Designing a minibinder for an Actinomadura Asp23/Gls24 protein

A histidine sits between two isoleucines on a strand of the target, an Asp23/Gls24 family envelope stress response protein from Actinomadura. Histidine is a versatile residue, with a ring that can both form hydrogen bonds and lie against nonpolar groups. The binder is a 92-residue minibinder, and each candidate is made from the running best and compared with it. All structures and outcomes here are model predictions, untested by experiment.

Target sequence: MATSLADRIAEAALACPDVTELTAGPRGRVMTRRAGPPLTGVTVGDGEIEVGVVVRYGRPLPEIAEDVRRLIRPLTGDRVIHILIADLADR

Starting binder sequence: QPPPNDDSVILFFDLRNVKGKKLKRPYVVSIYILKGIKISKEEALKRAREKLKREGVSEEDIELILEAVEEIIKLGGFPPDNLLITVEEVIN

Backbone model:
Amino acid sequence: MATSLADRIAEAALACPDVTELTAGPRGRVMTRRAGPPLTGVTVGDGEIEVGVVVRYGRPLPEIAEDVRRLIRPLTGDRVIHILIADLADR
Amino acid sequence: QPPPNDDSVILFFDLRNVKGKKLKRPYVVSIYILKGIKISKEEALKRAREKLKREGVSEEDIELILEAVEEIIKLGGFPPDNLLITVEEVIN
């Protein structure tokens, strides 16, 4: 069972009730390589974190993004966090 | 384009068809919320239009793209300022 930082970030993001799944982003590049299948939706860099999410429509997207960032922040130190939200699903 | 140096929210979407009209090429649109910089929705859209014109995008496609962006800003509940909009052609 993988317990990497990226896996913990992914788990934290999925804890947001508005998030339905993670996404690799518009160019398929938001992911973390590992021995098995890559982890989709999280990139951990030296100074930044990217997390791609698909969300349920309902609340303003900036509010959802701030909730996701809050869940991730304890894991990331002082890295910049970019929350990427995929296209909205039909209501 | 690299992401900003500040925390950001990036909404992205793949524009291939807008209101039943197929764009000549797919575009990815990113909408950033940037702390400490006040750029109105109107100014952000103007900058996006100017960039698309410089890149040779047809006026028809530009209008479709910007109309879709305005709708997404409205439906997504983004504030009317602190926006940076980038549009990039998807190249395989």

1. The sequence containing F12→E is predicted to bind the target more tightly than the start, which cannot be placed reliably on the target. E12, on the binder's first strand, forms salt bridges with target R27 and R29, rests against target P26 and L84, and pairs its backbone with target I85. A carboxylate probably suits these arginines better than a phenyl ring does. This candidate becomes the running best.

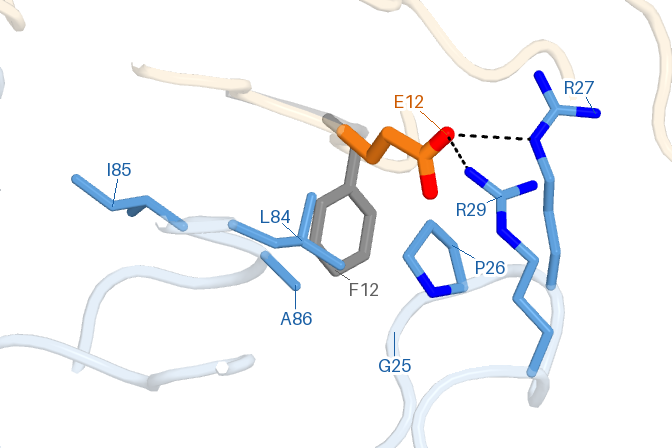
F12→E is shown with the old side chain in gray, the new one in orange, and target residues including P26, R27, R29, L84 and I85 in blue. Dashes in these pictures mark polar contacts in a single prediction; the text goes by what most predictions agree on, which may be fewer bonds.

2. Introduced into this binder, F13→I is roughly neutral for predicted binding. On the first strand, F13 lies against target D87 and L88, whereas isoleucine reaches only D87. Binder I10 also loses its packing against target H82. The aromatic ring seems dispensable, but the running best keeps F13.

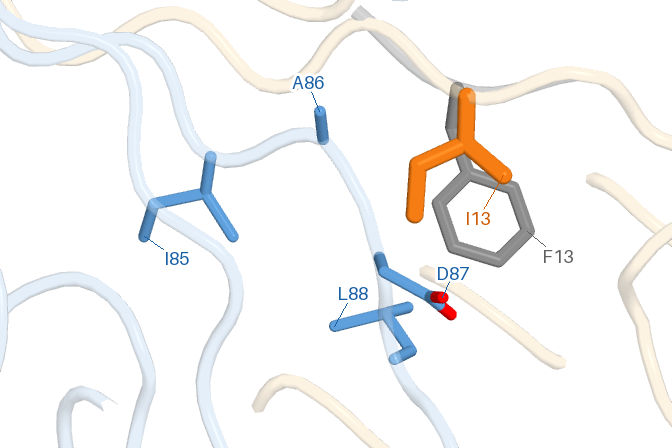
F13→I is shown with target I85, A86, D87 and L88.

3. The variant with D6→E and I10→K shows essentially unchanged binding in the model. Either acid at loop position 6 only grazes target V80 and H82. On the first strand, K10 trades isoleucine's packing against target H82 for a salt bridge with target E50, keeping the contact with target L84 and the backbone hydrogen bonds to target I83 and I85. Binder P2 also leaves that histidine. The gain and losses may cancel, and neither change is kept.

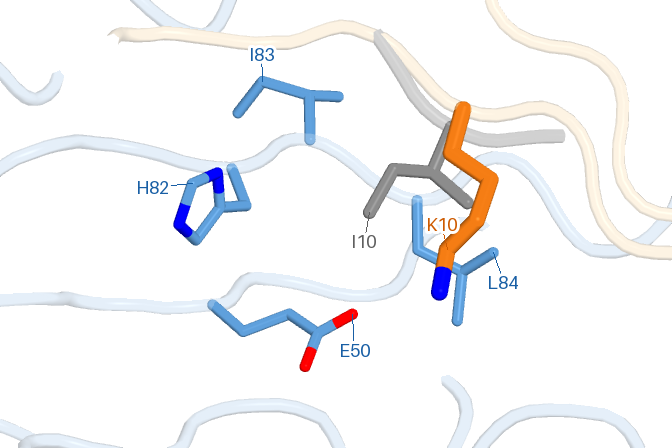
I10→K is shown with target E50, H82, I83 and L84.

4. Should E12→V and F13→V be adopted, the target is expected to be held more weakly. The model no longer finds a convincing placement for the binder. Valine cannot replace the salt bridges from E12 to target R27 and R29, which is the likelier cause, although shrinking F13 beside target D87 and L88 may contribute. Both changes are dropped.

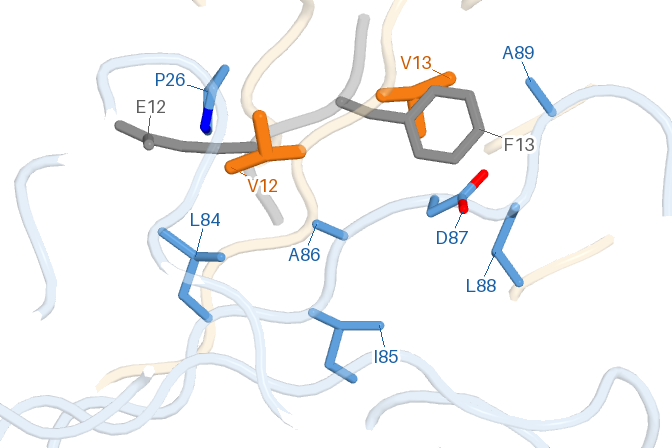
E12→V and F13→V are shown with target residues including P26, L84, I85, D87 and L88.

5. The sequence containing F78→W is predicted to bind about as tightly as the running best. Either ring at this loop position rests on target L61 and P62, while binder P2 and I10 lose their packing against target H82. The larger indole finds no new partner, and F78 stays.

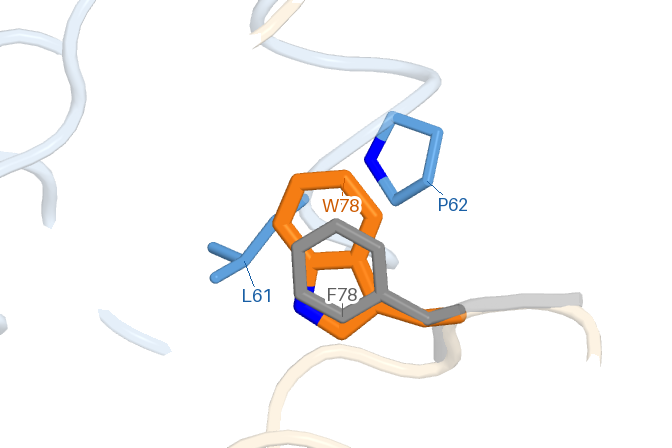
F78→W is shown with target L61 and P62.

6. Introduced together, T86→D and E88→D are close to neutral for modelled binding. Both lie on the binder's third strand. Position 86 has no lasting contact with the target before or after, and the shorter acid at 88 preserves the salt bridge with target R27, which may explain the tolerance. Binder P2 comes away from target H82. Neither change is carried forward.

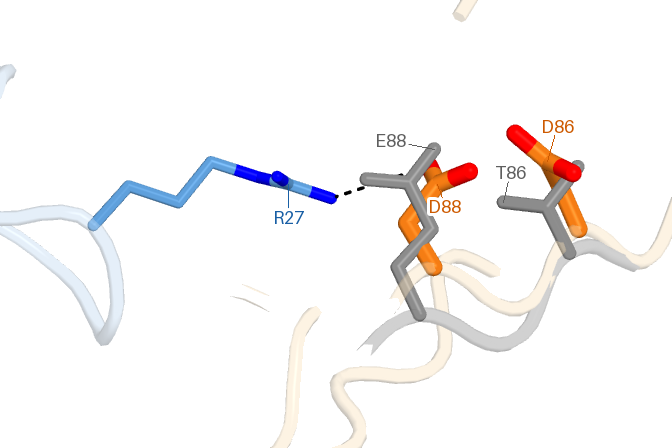
T86→D and E88→D are shown with target R27.

7. The S8→N variant shows about the same predicted binding. On the first strand, S8 hydrogen-bonds to target H82 and, through its backbone, to target R69 and I83. Asparagine holds none of these steadily, and binder P2 loses its contact with target H82. The contacts do not explain why these losses cost so little. S8 stays.

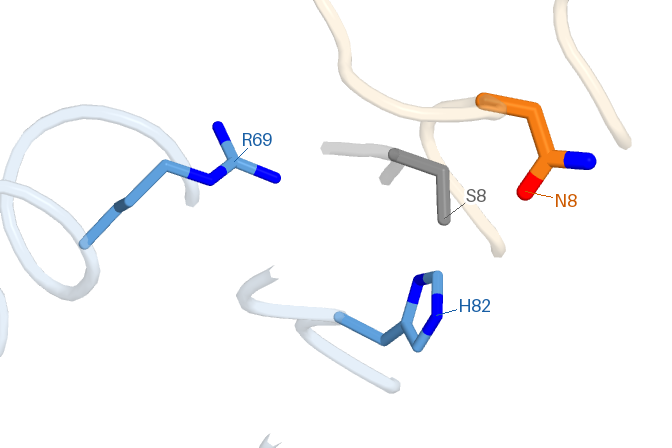
S8→N is shown with target R69 and H82.

8. Should P4→L and D6→E be adopted, the target is predicted to be held far more tightly. In the binder's opening loop, P4 only brushes target E48 and V80, whereas L4 packs against target H82 and hydrogen-bonds to it through the backbone. Position 6 still just grazes target V80 and H82. Binder L11 gains packing against target I85, while binder P2 and I10 leave target H82 and binder I33 leaves target P62. The new contacts suggest that leucine matters more, but neither change is made alone here. Both enter the running best.

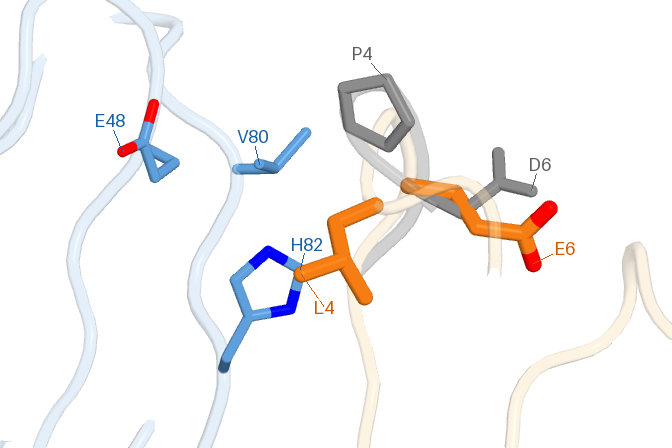
P4→L and D6→E are shown with target E48, V80 and H82.

9. The sequence containing I10→V and F78→W binds with much the same computed tightness. Valine, β-branched like isoleucine and well suited to a strand, retains the backbone pairing with target I83 and I85 and the contact with target L84. W78 sits on target L61 and P62 as phenylalanine does. Binder V9 and L11 gain packing against target I83 and L61, respectively, without evident benefit. Neither change is kept.

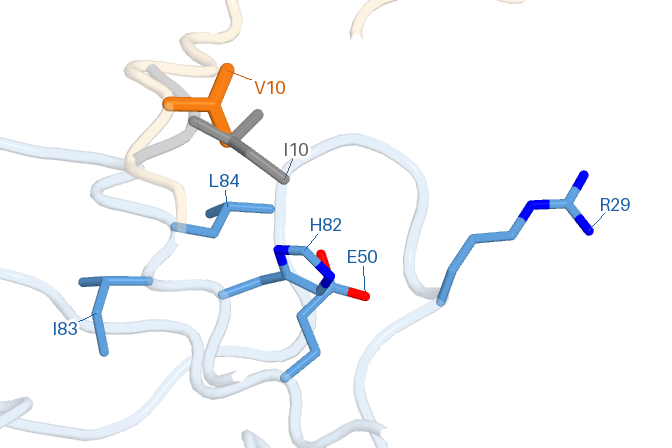
I10→V is shown with target R29, E50, H82, I83 and L84.

10. Introduced into the binder's second helix, L75→W is a setback for predicted binding. Both side chains lie against target Y57, and binder I33 regains contact with target P62. The bulky indole may fit less comfortably, though the contacts show no clear cause. L75 stays.

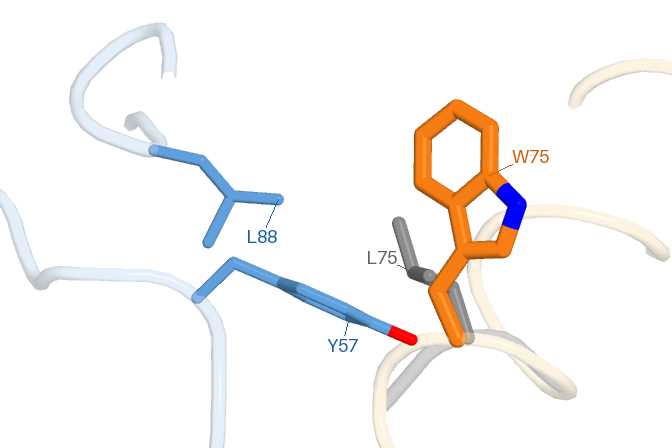
L75→W is shown with target Y57 and L88.

11. The L4→E variant shows reduced binding in the model. Glutamate gives up leucine's packing and backbone hydrogen bond with target H82 and merely skims target V80. Binder P2 and P3 settle against the histidine, with P3 adding a backbone hydrogen bond, but apparently fail to compensate. A negative charge may also be unwelcome near target E48. L4 is retained.

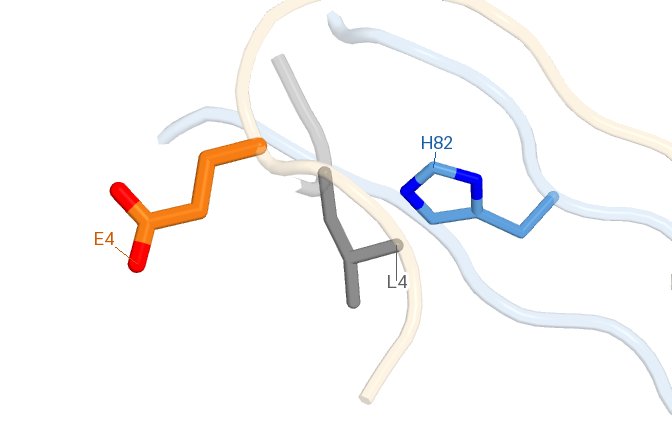
L4→E is shown with target H82.

12. Should S8→Q be adopted, the target is expected to be held more weakly. In the running best, S8 pairs its backbone with target I81 as well as I83. Glutamine keeps the bonds to target R69 and I83 and meets target H82 through packing and a backbone hydrogen bond, but loses the pairing with I81. Binder L11 leaves target I85, while binder I33 gains target P62. A longer side chain plausibly disturbs the alignment of the strands, and the change is dropped.

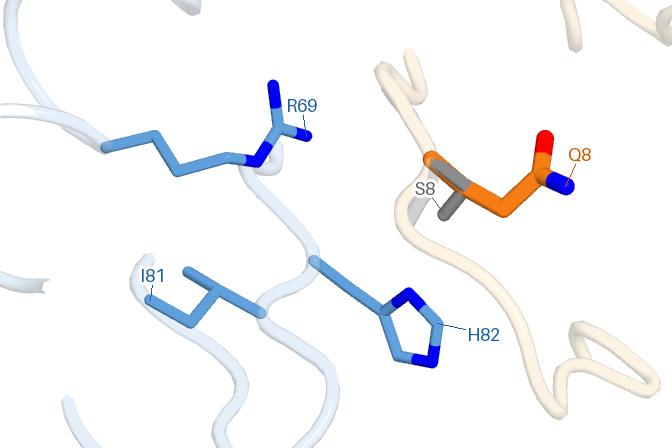
S8→Q is shown with target R69, I81 and H82.

13. The sequence containing V90→N is predicted to bind more tightly. In the binder's closing loop, valine has no stable target contact and asparagine only brushes target P26. Elsewhere, binder L11 and I33 gain packing against target L61 and P62, respectively, and the backbone of binder L75 hydrogen-bonds to target Y57, while binder F13 leaves target A86 and L88. The benefit may be indirect, with a polar residue letting the binder settle differently. This candidate becomes the running best.

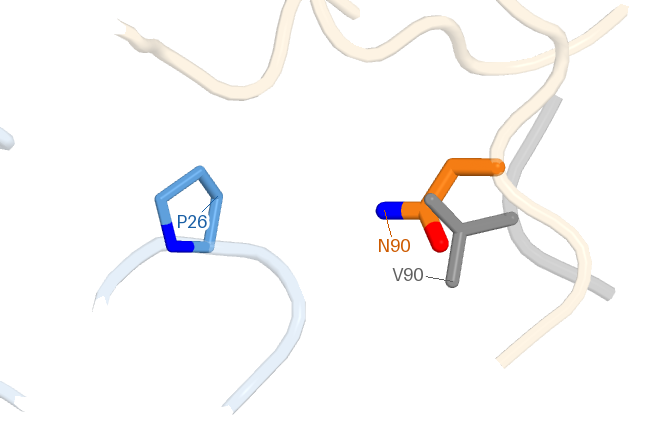
V90→N is shown with target P26.

14. Introduced together, L4→V and D14→E are a setback for modelled binding. The shorter valine scarcely reaches target H82, against which leucine packs. At position 14, on the first strand, either acid only grazes target P26. Lost reach at position 4 is the likelier cause, though this pair cannot separate the effects. Neither change is kept.

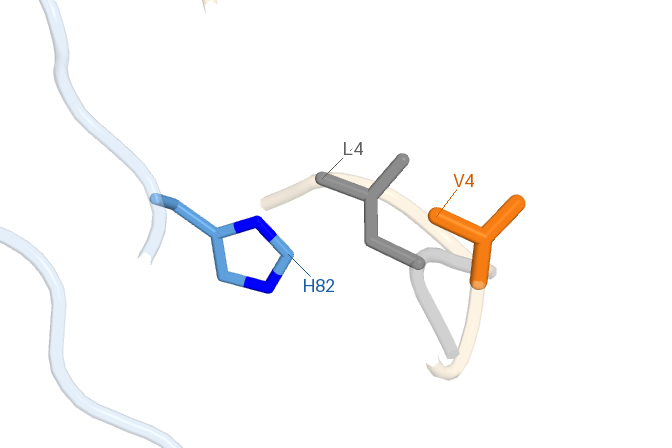
L4→V is shown with target H82.

15. The S8→M variant shows greatly reduced predicted binding. Methionine packs against target H82, bonds to it through the backbone and stays paired with target I83, but serine's hydrogen bonds to target R69 and I81 disappear. As with glutamine, length seems to interfere with strand pairing, and losing the arginine as well may explain the larger penalty. S8 stays.

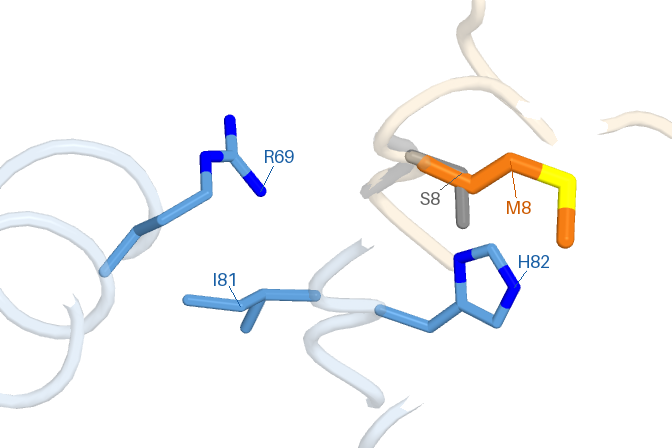
S8→M is shown with target R69, I81 and H82.

16. Should D7→F and I33→E be adopted, the target is predicted to be held far more weakly. Binder loop residue D7 forms salt bridges with target R69 and R73 and hydrogen-bonds to the backbone of target I81. Phenylalanine replaces these with a backbone bond to target R69 and packing against target H82. Binder I10 also gains contact with that histidine, but binder S8 loses its pairing with target I81 and I83. On the second strand, E33 rests on target P62 as isoleucine does. Removing the aspartate probably loosens the strand, although the new charge at 33 may share the blame. Both changes are dropped.

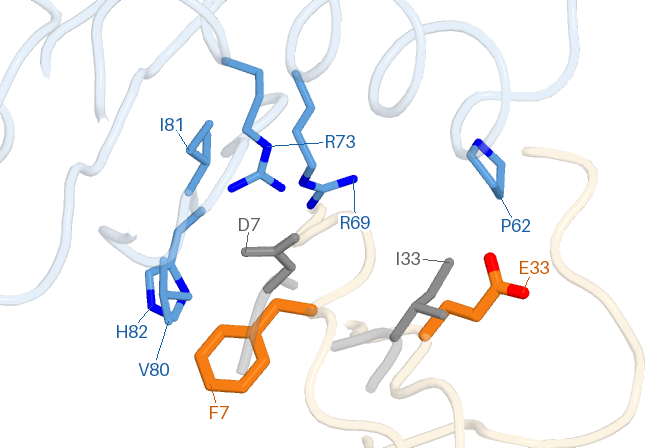
D7→F and I33→E are shown with target P62, R69, R73, V80, I81 and H82.

17. The sequence containing N90→L is predicted to bind far more loosely. Leucine skims target P26 and R27, where asparagine skims only P26. Farther away, binder L11 loses target L61 and I85, binder L75 loses its hydrogen bond to target Y57, and binder F13 gains target D87. This partly reverses the shifts seen with asparagine and suggests a preference for polarity, though the local contacts do not explain so large an effect. N90 stays.

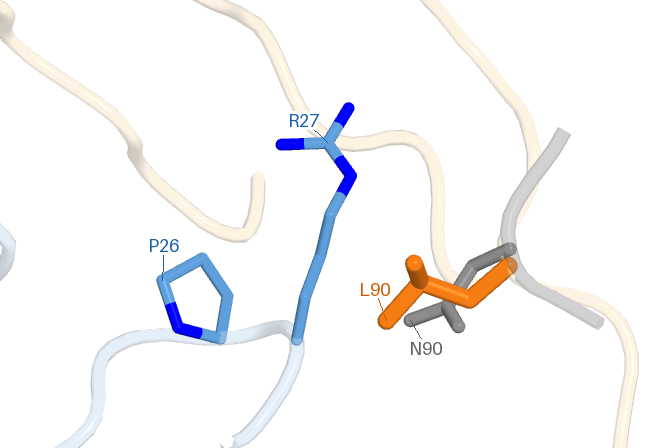
N90→L is shown with target P26 and R27.

18. Introduced into this binder, L4→H is a setback for computed binding. The new side chain loses leucine's packing against target H82 and only brushes target E48, while binder P2 moves onto H82. A polar, rigid ring seems a poor substitute for an aliphatic chain here, and L4 is retained.

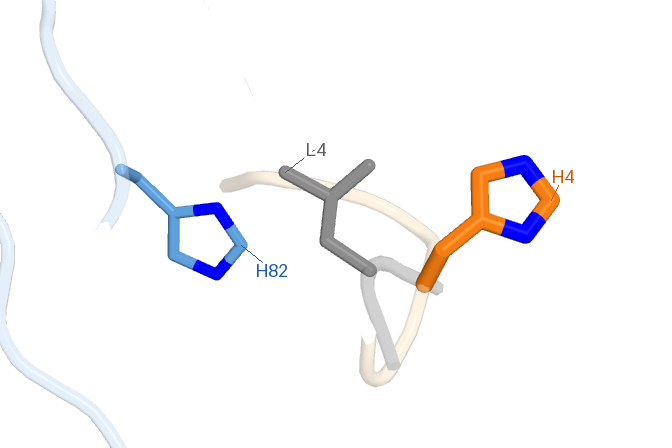
L4→H is shown with target H82.

19. The L4→M variant shows essentially unchanged predicted binding. Methionine makes only glancing contact with target E48, V80 and H82, so leucine's firm packing against the histidine cannot be the whole explanation for this position. A nonpolar side chain of sufficient length may be what counts. The running best keeps L4.

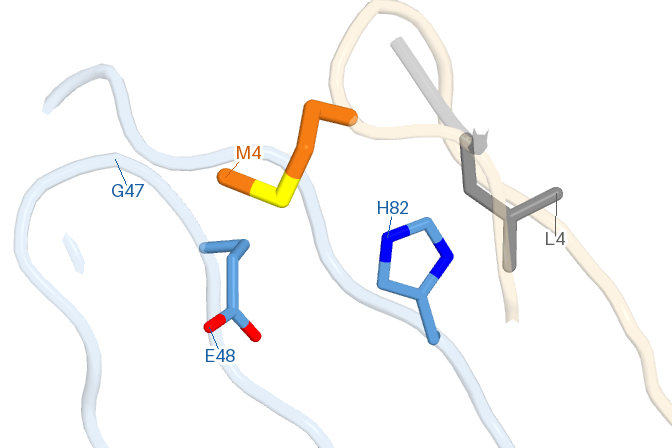
L4→M is shown with target G47, E48 and H82.

The overall best design is candidate 13, which carries P4→L, D6→E, F12→E and V90→N. It is predicted to bind far better than the start, with a confidently modelled interface.

Final binder sequence: QPPLNEDSVILEFDLRNVKGKKLKRPYVVSIYILKGIKISKEEALKRAREKLKREGVSEEDIELILEAVEEIIKLGGFPPDNLLITVEENIN

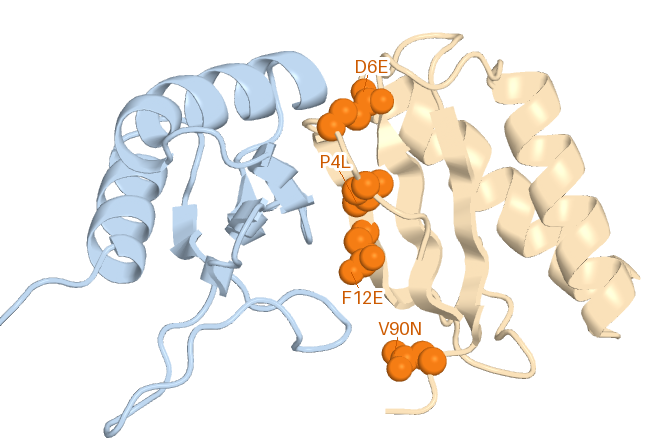
The whole final complex is shown with the target in pale blue, the binder in pale orange, and the side chains that differ from the start as orange spheres.

For this target, the predictions favor a binder strand that pairs with target I81, I83 and I85 through the backbones of binder positions 8, 10 and 12, with an acid near each end. Binder D7 meets target R69 and R73, and binder E12 meets target R27. Position 8 is best kept small and polar, as with serine, though asparagine is tolerated in an earlier background. Position 10 is more permissive, accepting valine or lysine in paired changes. Beside target H82, binder position 4 favors a longer nonpolar side chain, leucine or methionine.

The modelled interface also rests on nonpolar packing from binder L11, I33 and F78 around target L61 and P62, with either phenylalanine or tryptophan serving at 78. Backbone hydrogen bonds join binder L75 and G76 to target Y57 and L61, and asparagine is favored at binder position 90 despite little direct contact. The predictions argue against long side chains at binder position 8, glutamate or histidine at 4, tryptophan at 75, and nonpolar residues at 12 or 90. Valine at 4 and phenylalanine at 7 also look unfavorable, though each is seen only alongside another change.